# Designing a nanobody against an Rv0428c-like SH3 domain protein

Our target is a bacterial protein, the histone acetyltransferase Rv0428c-like SH3 domain-containing protein.

Here is its sequence: MPPRQNAVAPGDVGKRVSFQYELPNGYVGEAVGILEAWDEPANTYLVRNRDGELVRVPALGVRYGKVIGR

And here is our starting nanobody, numbered sequentially along the chain: QVQLVESGGGSVQAGGSLRLSCAASGVTLSTAAMGWFRQAPGKQREFVAAIFWSSGSTYYADSVKGRFTITRDNAKNTMYLQMDSLKPEDTAVYYCNAKDFGYGSGPKTYWGQGTQVTVSS

Backbone model:
Amino acid sequence: MPPRQNAVAPGDVGKRVSFQYELPNGYVGEAVGILEAWDEPANTYLVRNRDGELVRVPALGVRYGKVIGR
Amino acid sequence: QVQLVESGGGSVQAGGSLRLSCAASGVTLSTAAMGWFRQAPGKQREFVAAIFWSSGSTYYADSVKGRFTITRDNAKNTMYLQMDSLKPEDTAVYYCNAKDFGYGSGPKTYWGQGTQVTVSS
């Protein structure tokens, strides 16, 4: 697993998660919400945030990730 | 020792095509993304395109979407940028970039020396 502090795994679909992540274009962001899906071919987490937006978080770009609550 | 070696730059008339190549050595591509940035005289370096090496997921600047295509050849550790429908505003030095995301404090970033692309009207 490339990111050192990522405690989220694909099996955590359905749980509330928090990510801090970086994209290759230099964008740095956060995604907080329900882990709605794991896109295995793209190696990417799909997180539904409170605004209803589906945020794509590439696993390799994760700087920090955790499951929030149970 | 990381080395990124660009090739394929040159001059072309507007509407033409070029293909850039970047051969990488000394970088752990399995945890990396490779990409292209460009810089025109007097302007800031700007993002063009990138590809996460292992997954193949791609990212494009809006100004090049639909015209440029980034790909990679795993066997040759080489990334390509196919540039179609070129415009004079695409004129710039194009830099190969690699970001190794395998480090906990953030990605380690490497740059090539650049290759000139000139698009004449």

Every structure and outcome we discuss is a computer prediction, and none has been checked by experiment.

## 1. K99P

We begin with K99P, in the nanobody's CDR3. This lysine rests against the target's P24 and hydrogen-bonds to its backbone.

Following K99P, the complex is predicted to be far less stable, so the starting design remains the running best. No reliable binding pose emerges. Proline cannot donate that hydrogen bond, and it may also distort the loop.

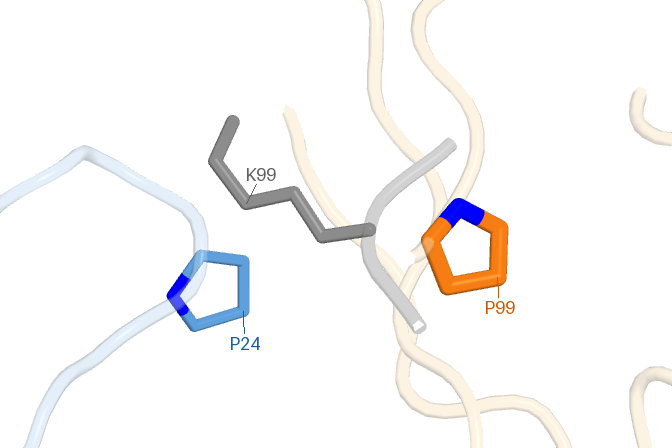
Here is K99P, overlaid on the earlier pose, with the old side chain gray, the new one orange and target P24 blue. Only one of the repeated predictions is pictured each time, with dashes for its possible hydrogen bonds; the text counts only contacts that most of the models share.

## 2. S55T

Now take S55T, in CDR2, where the serine touches the target's A42.

If tested, this candidate should come out ahead of the running best, so we carry it forward. Threonine still meets A42. Binder S57 loses its hydrogen bond there, but the backbones of binder F101 and S105 gain bonds to target R4 and R63, respectively. Perhaps the extra methyl group subtly reseats the nanobody.

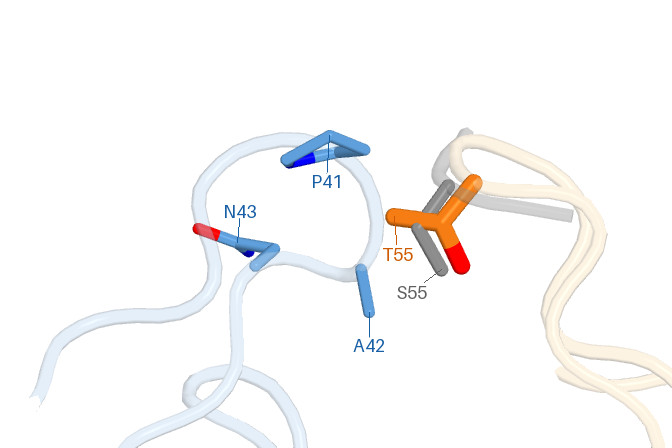
We see S55T beside target P41, A42 and N43.

## 3. F101I

What about F101I? This CDR3 phenylalanine contacts target E22, P24, L60 and G61, while its backbone bonds to R4.

Predicted affinity turns out far lower, and we are left without a trustworthy pose. Isoleucine is hydrophobic too, but its short, branched shape probably cannot cover the same surface as a flat ring.

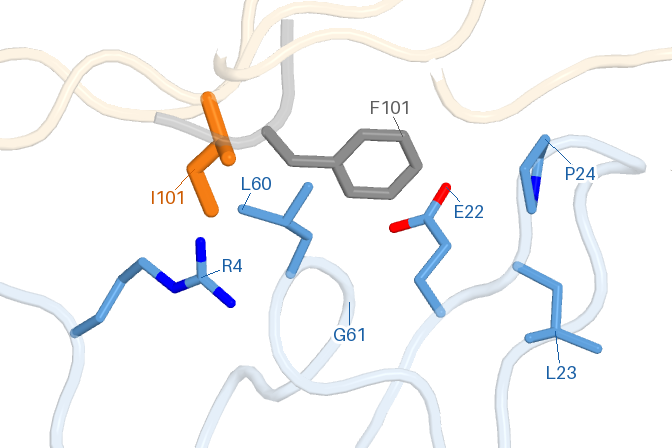
F101I is overlaid on the earlier pose, among target R4, E22, P24, L60 and G61.

## 4. T55I

With T55I, we replace the hydroxyl-bearing threonine that sits against target A42.

The predicted effect on binding is unfavorable. Isoleucine reaches both A42 and N43, yet binder F101 loses target P24, and binder S105 loses its bond to R63. The larger side chain may nudge CDR3 out of place.

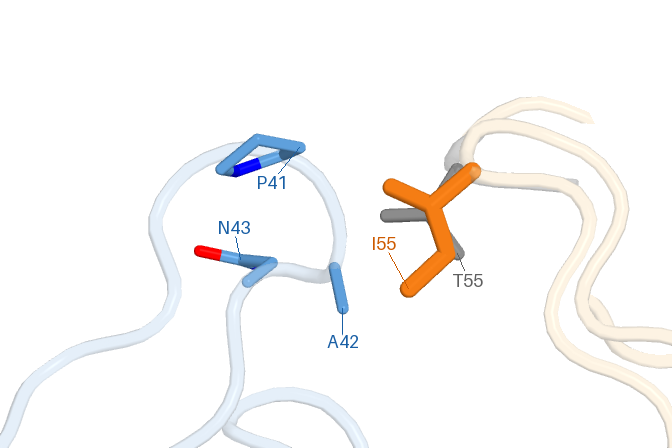
T55I appears with target P41, A42 and N43.

## 5. S30D

We move to CDR1 for S30D. The serine here only grazes target L60.

The prediction puts this mutation down as unfavorable for binding. Aspartate grazes L60 just as serine does, so the contacts do not explain the loss.

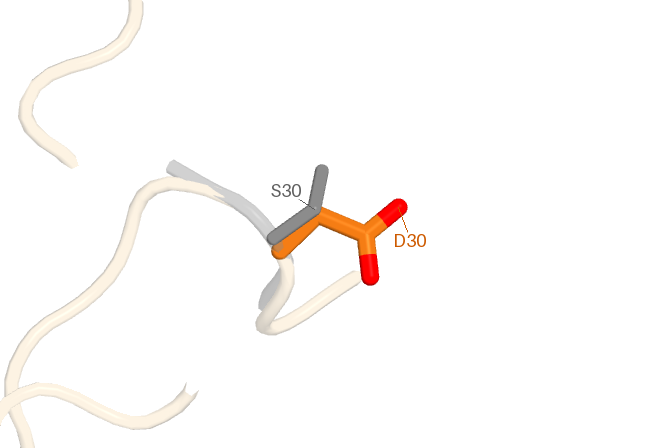
This is S30D, with no target residue near enough to draw.

## 6. G106D

G106D adds an acidic side chain in CDR3, where glycine makes only faint contact with target R63.

With this mutation, the modelled complex is less stable. The aspartate does form a salt bridge with R63, and it touches target M1. But binder F101 loses its R4 bond and its P24 contact, and the backbone of binder S105 switches from R63 to R4. That rearrangement seems to cost more than the salt bridge earns.

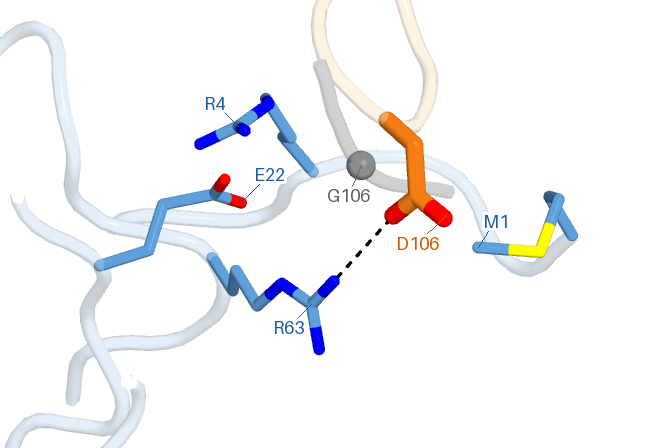
Around G106D we see target M1, R4, E22 and R63.

## 7. K99Q

Now consider K99Q. In the running best, this lysine lies against target P24.

In a test, we would expect this candidate to fall far behind. It yields no convincing pose. Since glutamine fails as proline does, the position likely needs lysine's reach, its positive charge, or both.

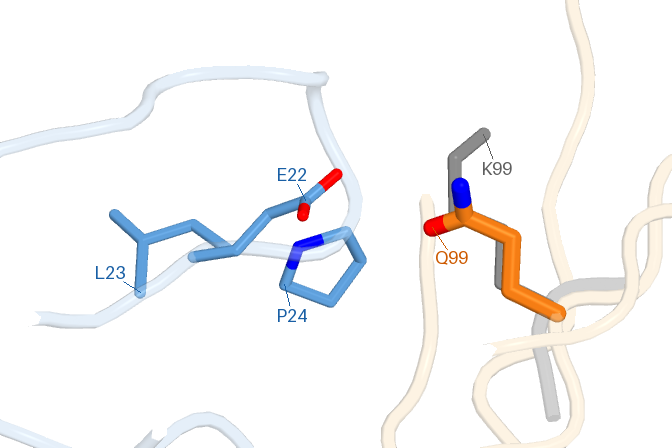
K99Q is overlaid on the earlier pose, near target E22, L23 and P24.

## 8. P107D

Our next mutation, P107D, replaces a CDR3 proline that leans on target E22.

Computed affinity comes out lower. The aspartate merely brushes target M1, while binder K99 trades its P24 contact for a salt bridge with E22. Plausibly, an acid is unwelcome beside that glutamate, and the loop also misses proline's stiffness.

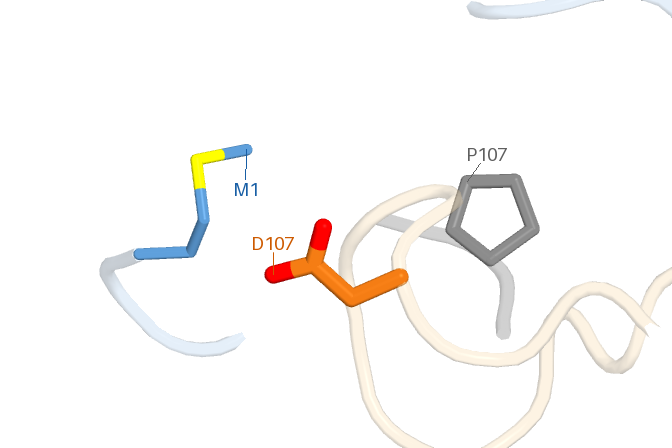
P107D appears near target M1, with the old binder laid onto the new pose.

## 9. F52E

Back in CDR2, we try F52E. The phenylalanine covers three nonpolar target residues, P24, P58 and L60.

The expected effect is unfavorable for binding. Glutamate keeps only L60. Binder T55 picks up target N43, but binder Y59, F101 and S105 lose their contacts with L23, P24 and R63, respectively. A charge probably suits this greasy patch poorly.

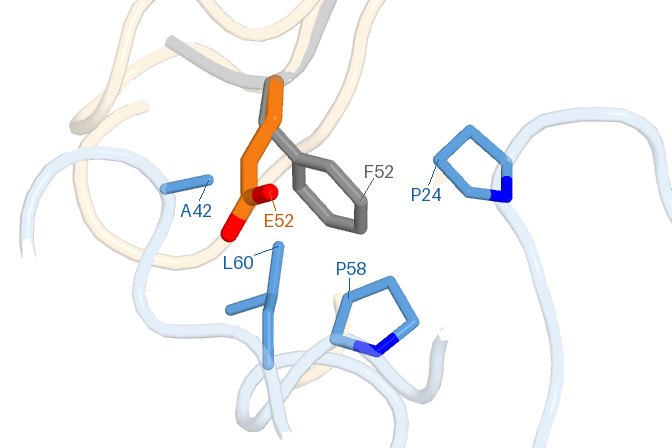
We see F52E with target P24, A42, P58 and L60.

## 10. Y59E

Y59E changes a CDR2 tyrosine that lies across target L23 and P24.

The calculation marks this mutation as unfavorable for binding. Glutamate finds no lasting contact. Although binder F37 now reaches target N25, binder F101 slips off P24 and binder S105 loses its R63 bond. The tyrosine ring apparently supplies packing that a flexible acid cannot.

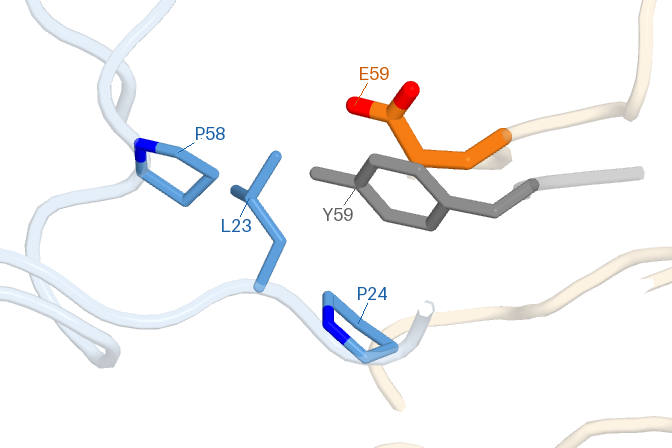
Y59E is shown beside target L23, P24 and P58.

## 11. F101K

With F101K, we revisit the ring that spans target E22, P24, L60 and G61.

Following this mutation, the predicted complex is far less stable, with no dependable pose. Neither a long, charged chain nor isoleucine replaces phenylalanine, which suggests that the broad aromatic face matters.

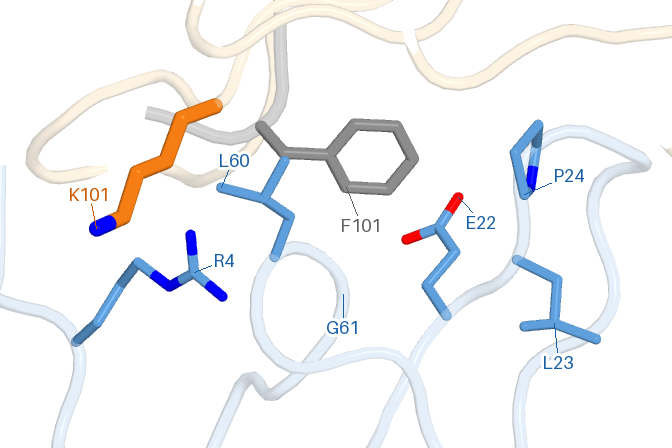
F101K is overlaid on the earlier pose, among target R4, E22, P24, L60 and G61.

## 12. F52T

F52T puts a small, uncharged residue where the ring meets target P24, P58 and L60.

If tested, it should finish behind the running best. Threonine hardly reaches P24 and L60. Binder A50 and F101 also lose P24, and binder Y59 loses L23. So charge is probably only part of glutamate's problem here, and losing the ring seems costly in itself.

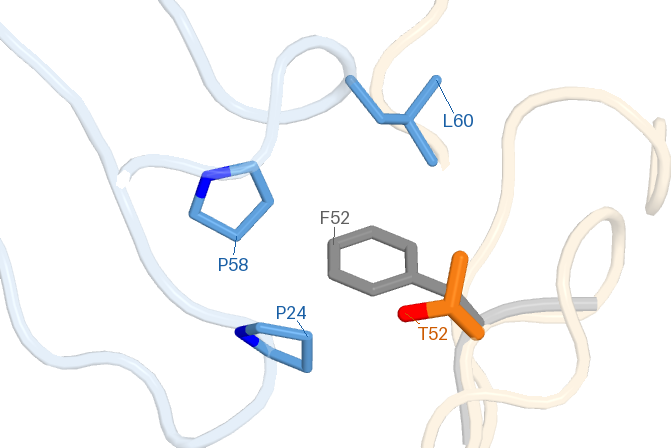
Here F52T faces target P24, P58 and L60.

## 13. G106P

Now we try G106P, at the CDR3 glycine that skims target R63.

Predicted affinity turns out far higher, and this candidate, carrying S55T/G106P, becomes the running best. Proline itself only brushes target M1 and E22, so look at its neighbors. Binder F101 now packs against target R4, the backbone of binder G104 bonds to R4, and binder S105 bonds to E22. In exchange, S105 gives up its backbone bond to R63, and binder P107 leaves E22. Proline likely holds the loop in a shape that fits, something glycine and aspartate are less able to do.

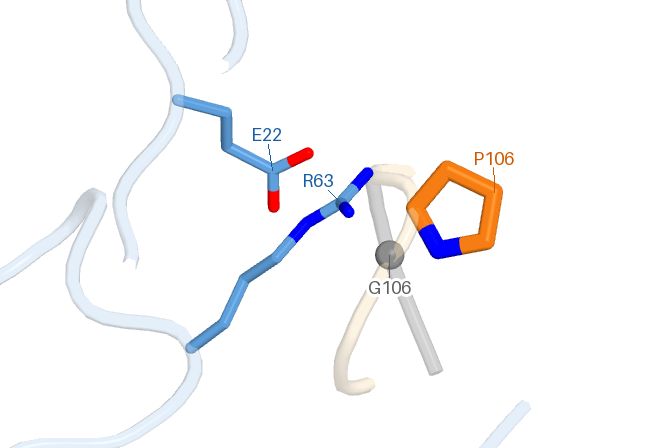
G106P appears with target E22 and R63.

## 14. F52W

F52W enlarges the aromatic side chain lying over target P24, P58 and L60.

The modelled effect on binding is favorable, and we keep it, giving S55T/G106P/F52W. Tryptophan contacts the same residues, while binder A50 loses touch with P24. The wider ring presumably covers this nonpolar patch more fully.

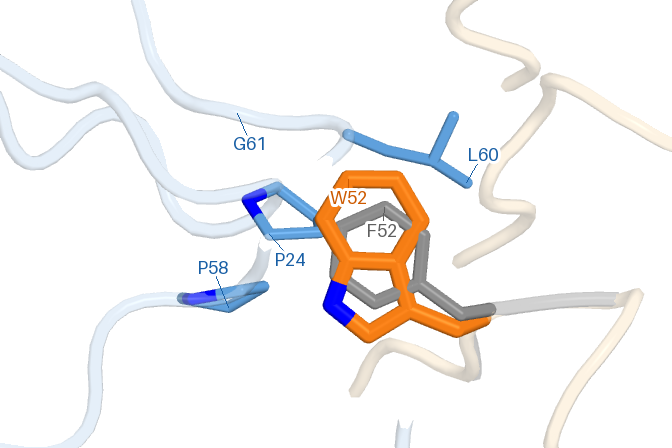
We see F52W against target P24, P58, L60 and G61.

## 15. A33E

In CDR1, A33E replaces a small alanine that sits against target P24.

The prediction rates this mutation as strongly unfavorable for binding, and offers no credible pose. With several binder residues gathered around P24, there is probably little room for a longer, charged side chain.

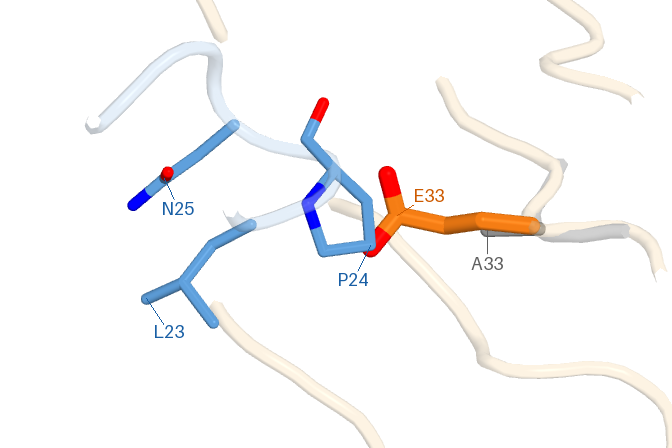
A33E is overlaid on the earlier pose, beside target L23, P24 and N25.

## 16. S54G

S54G removes a CDR2 side chain that only just reaches target L60.

The complex is predicted to be about equally stable, so the running best keeps its serine. Glycine makes no consistent contact, which suggests that the original touch contributes little.

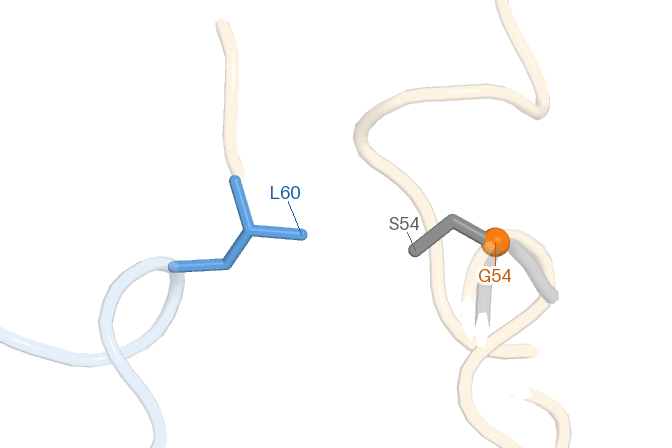
S54G is shown near target L60.

## 17. W52L

With W52L, leucine replaces the tryptophan covering target P24, P58 and L60.

If tested, this candidate should come out far behind the running best. No reliable pose is found. Hydrophobicity alone seems insufficient, although the contacts do not tell us why leucine loses the pose when glutamate and threonine, in an earlier design, retain one.

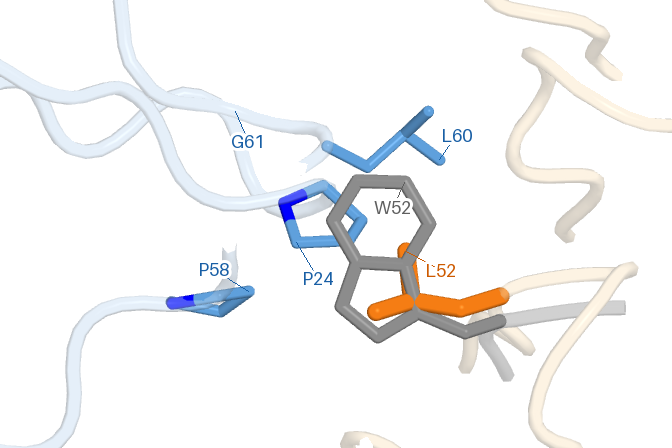
W52L is overlaid on the earlier pose, with target P24, P58, L60 and G61.

## What this target wants

Our best design overall is F52W/S55T/G106P, predicted to bind far better than the start, with a confidently modelled interface.

Here is its sequence: QVQLVESGGGSVQAGGSLRLSCAASGVTLSTAAMGWFRQAPGKQREFVAAIWWSTGSTYYADSVKGRFTITRDNAKNTMYLQMDSLKPEDTAVYYCNAKDFGYGSPPKTYWGQGTQVTVSS

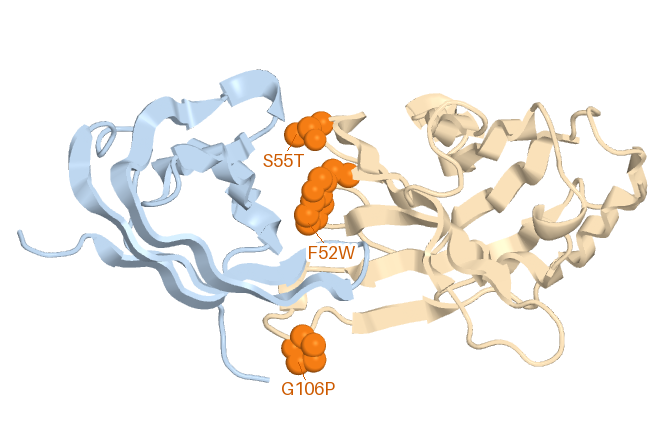
The whole final complex shows the target in pale blue, the binder in pale orange and the F52W/S55T/G106P side chains as orange spheres.

So what do the predictions favor? First, they favor a binder that surrounds target P24 and covers the nonpolar surface at P58 and L60. That means aromatic rings at binder positions 52, 59 and 101, with tryptophan the best of those tried at 52. It also means a small alanine at 33 and a lysine at 99, bonding to the P24 backbone. Nearby, threonine is preferred at 55, against target A42, and binder F47, which we never vary, touches N25.

Second, they favor prolines at binder positions 106 and 107, probably to shape CDR3. In the final model, the backbones of binder F101 and G104 bond to target R4, while binder S105 bonds to target P2, E22 and R63.

Finally, the predictions argue against removing the rings, replacing K99 or introducing acids at the binder positions tried: 30, 33, 52, 59, 106 and 107. Even a new salt bridge can accompany weaker predicted binding, so judge each mutation by what happens across the whole interface.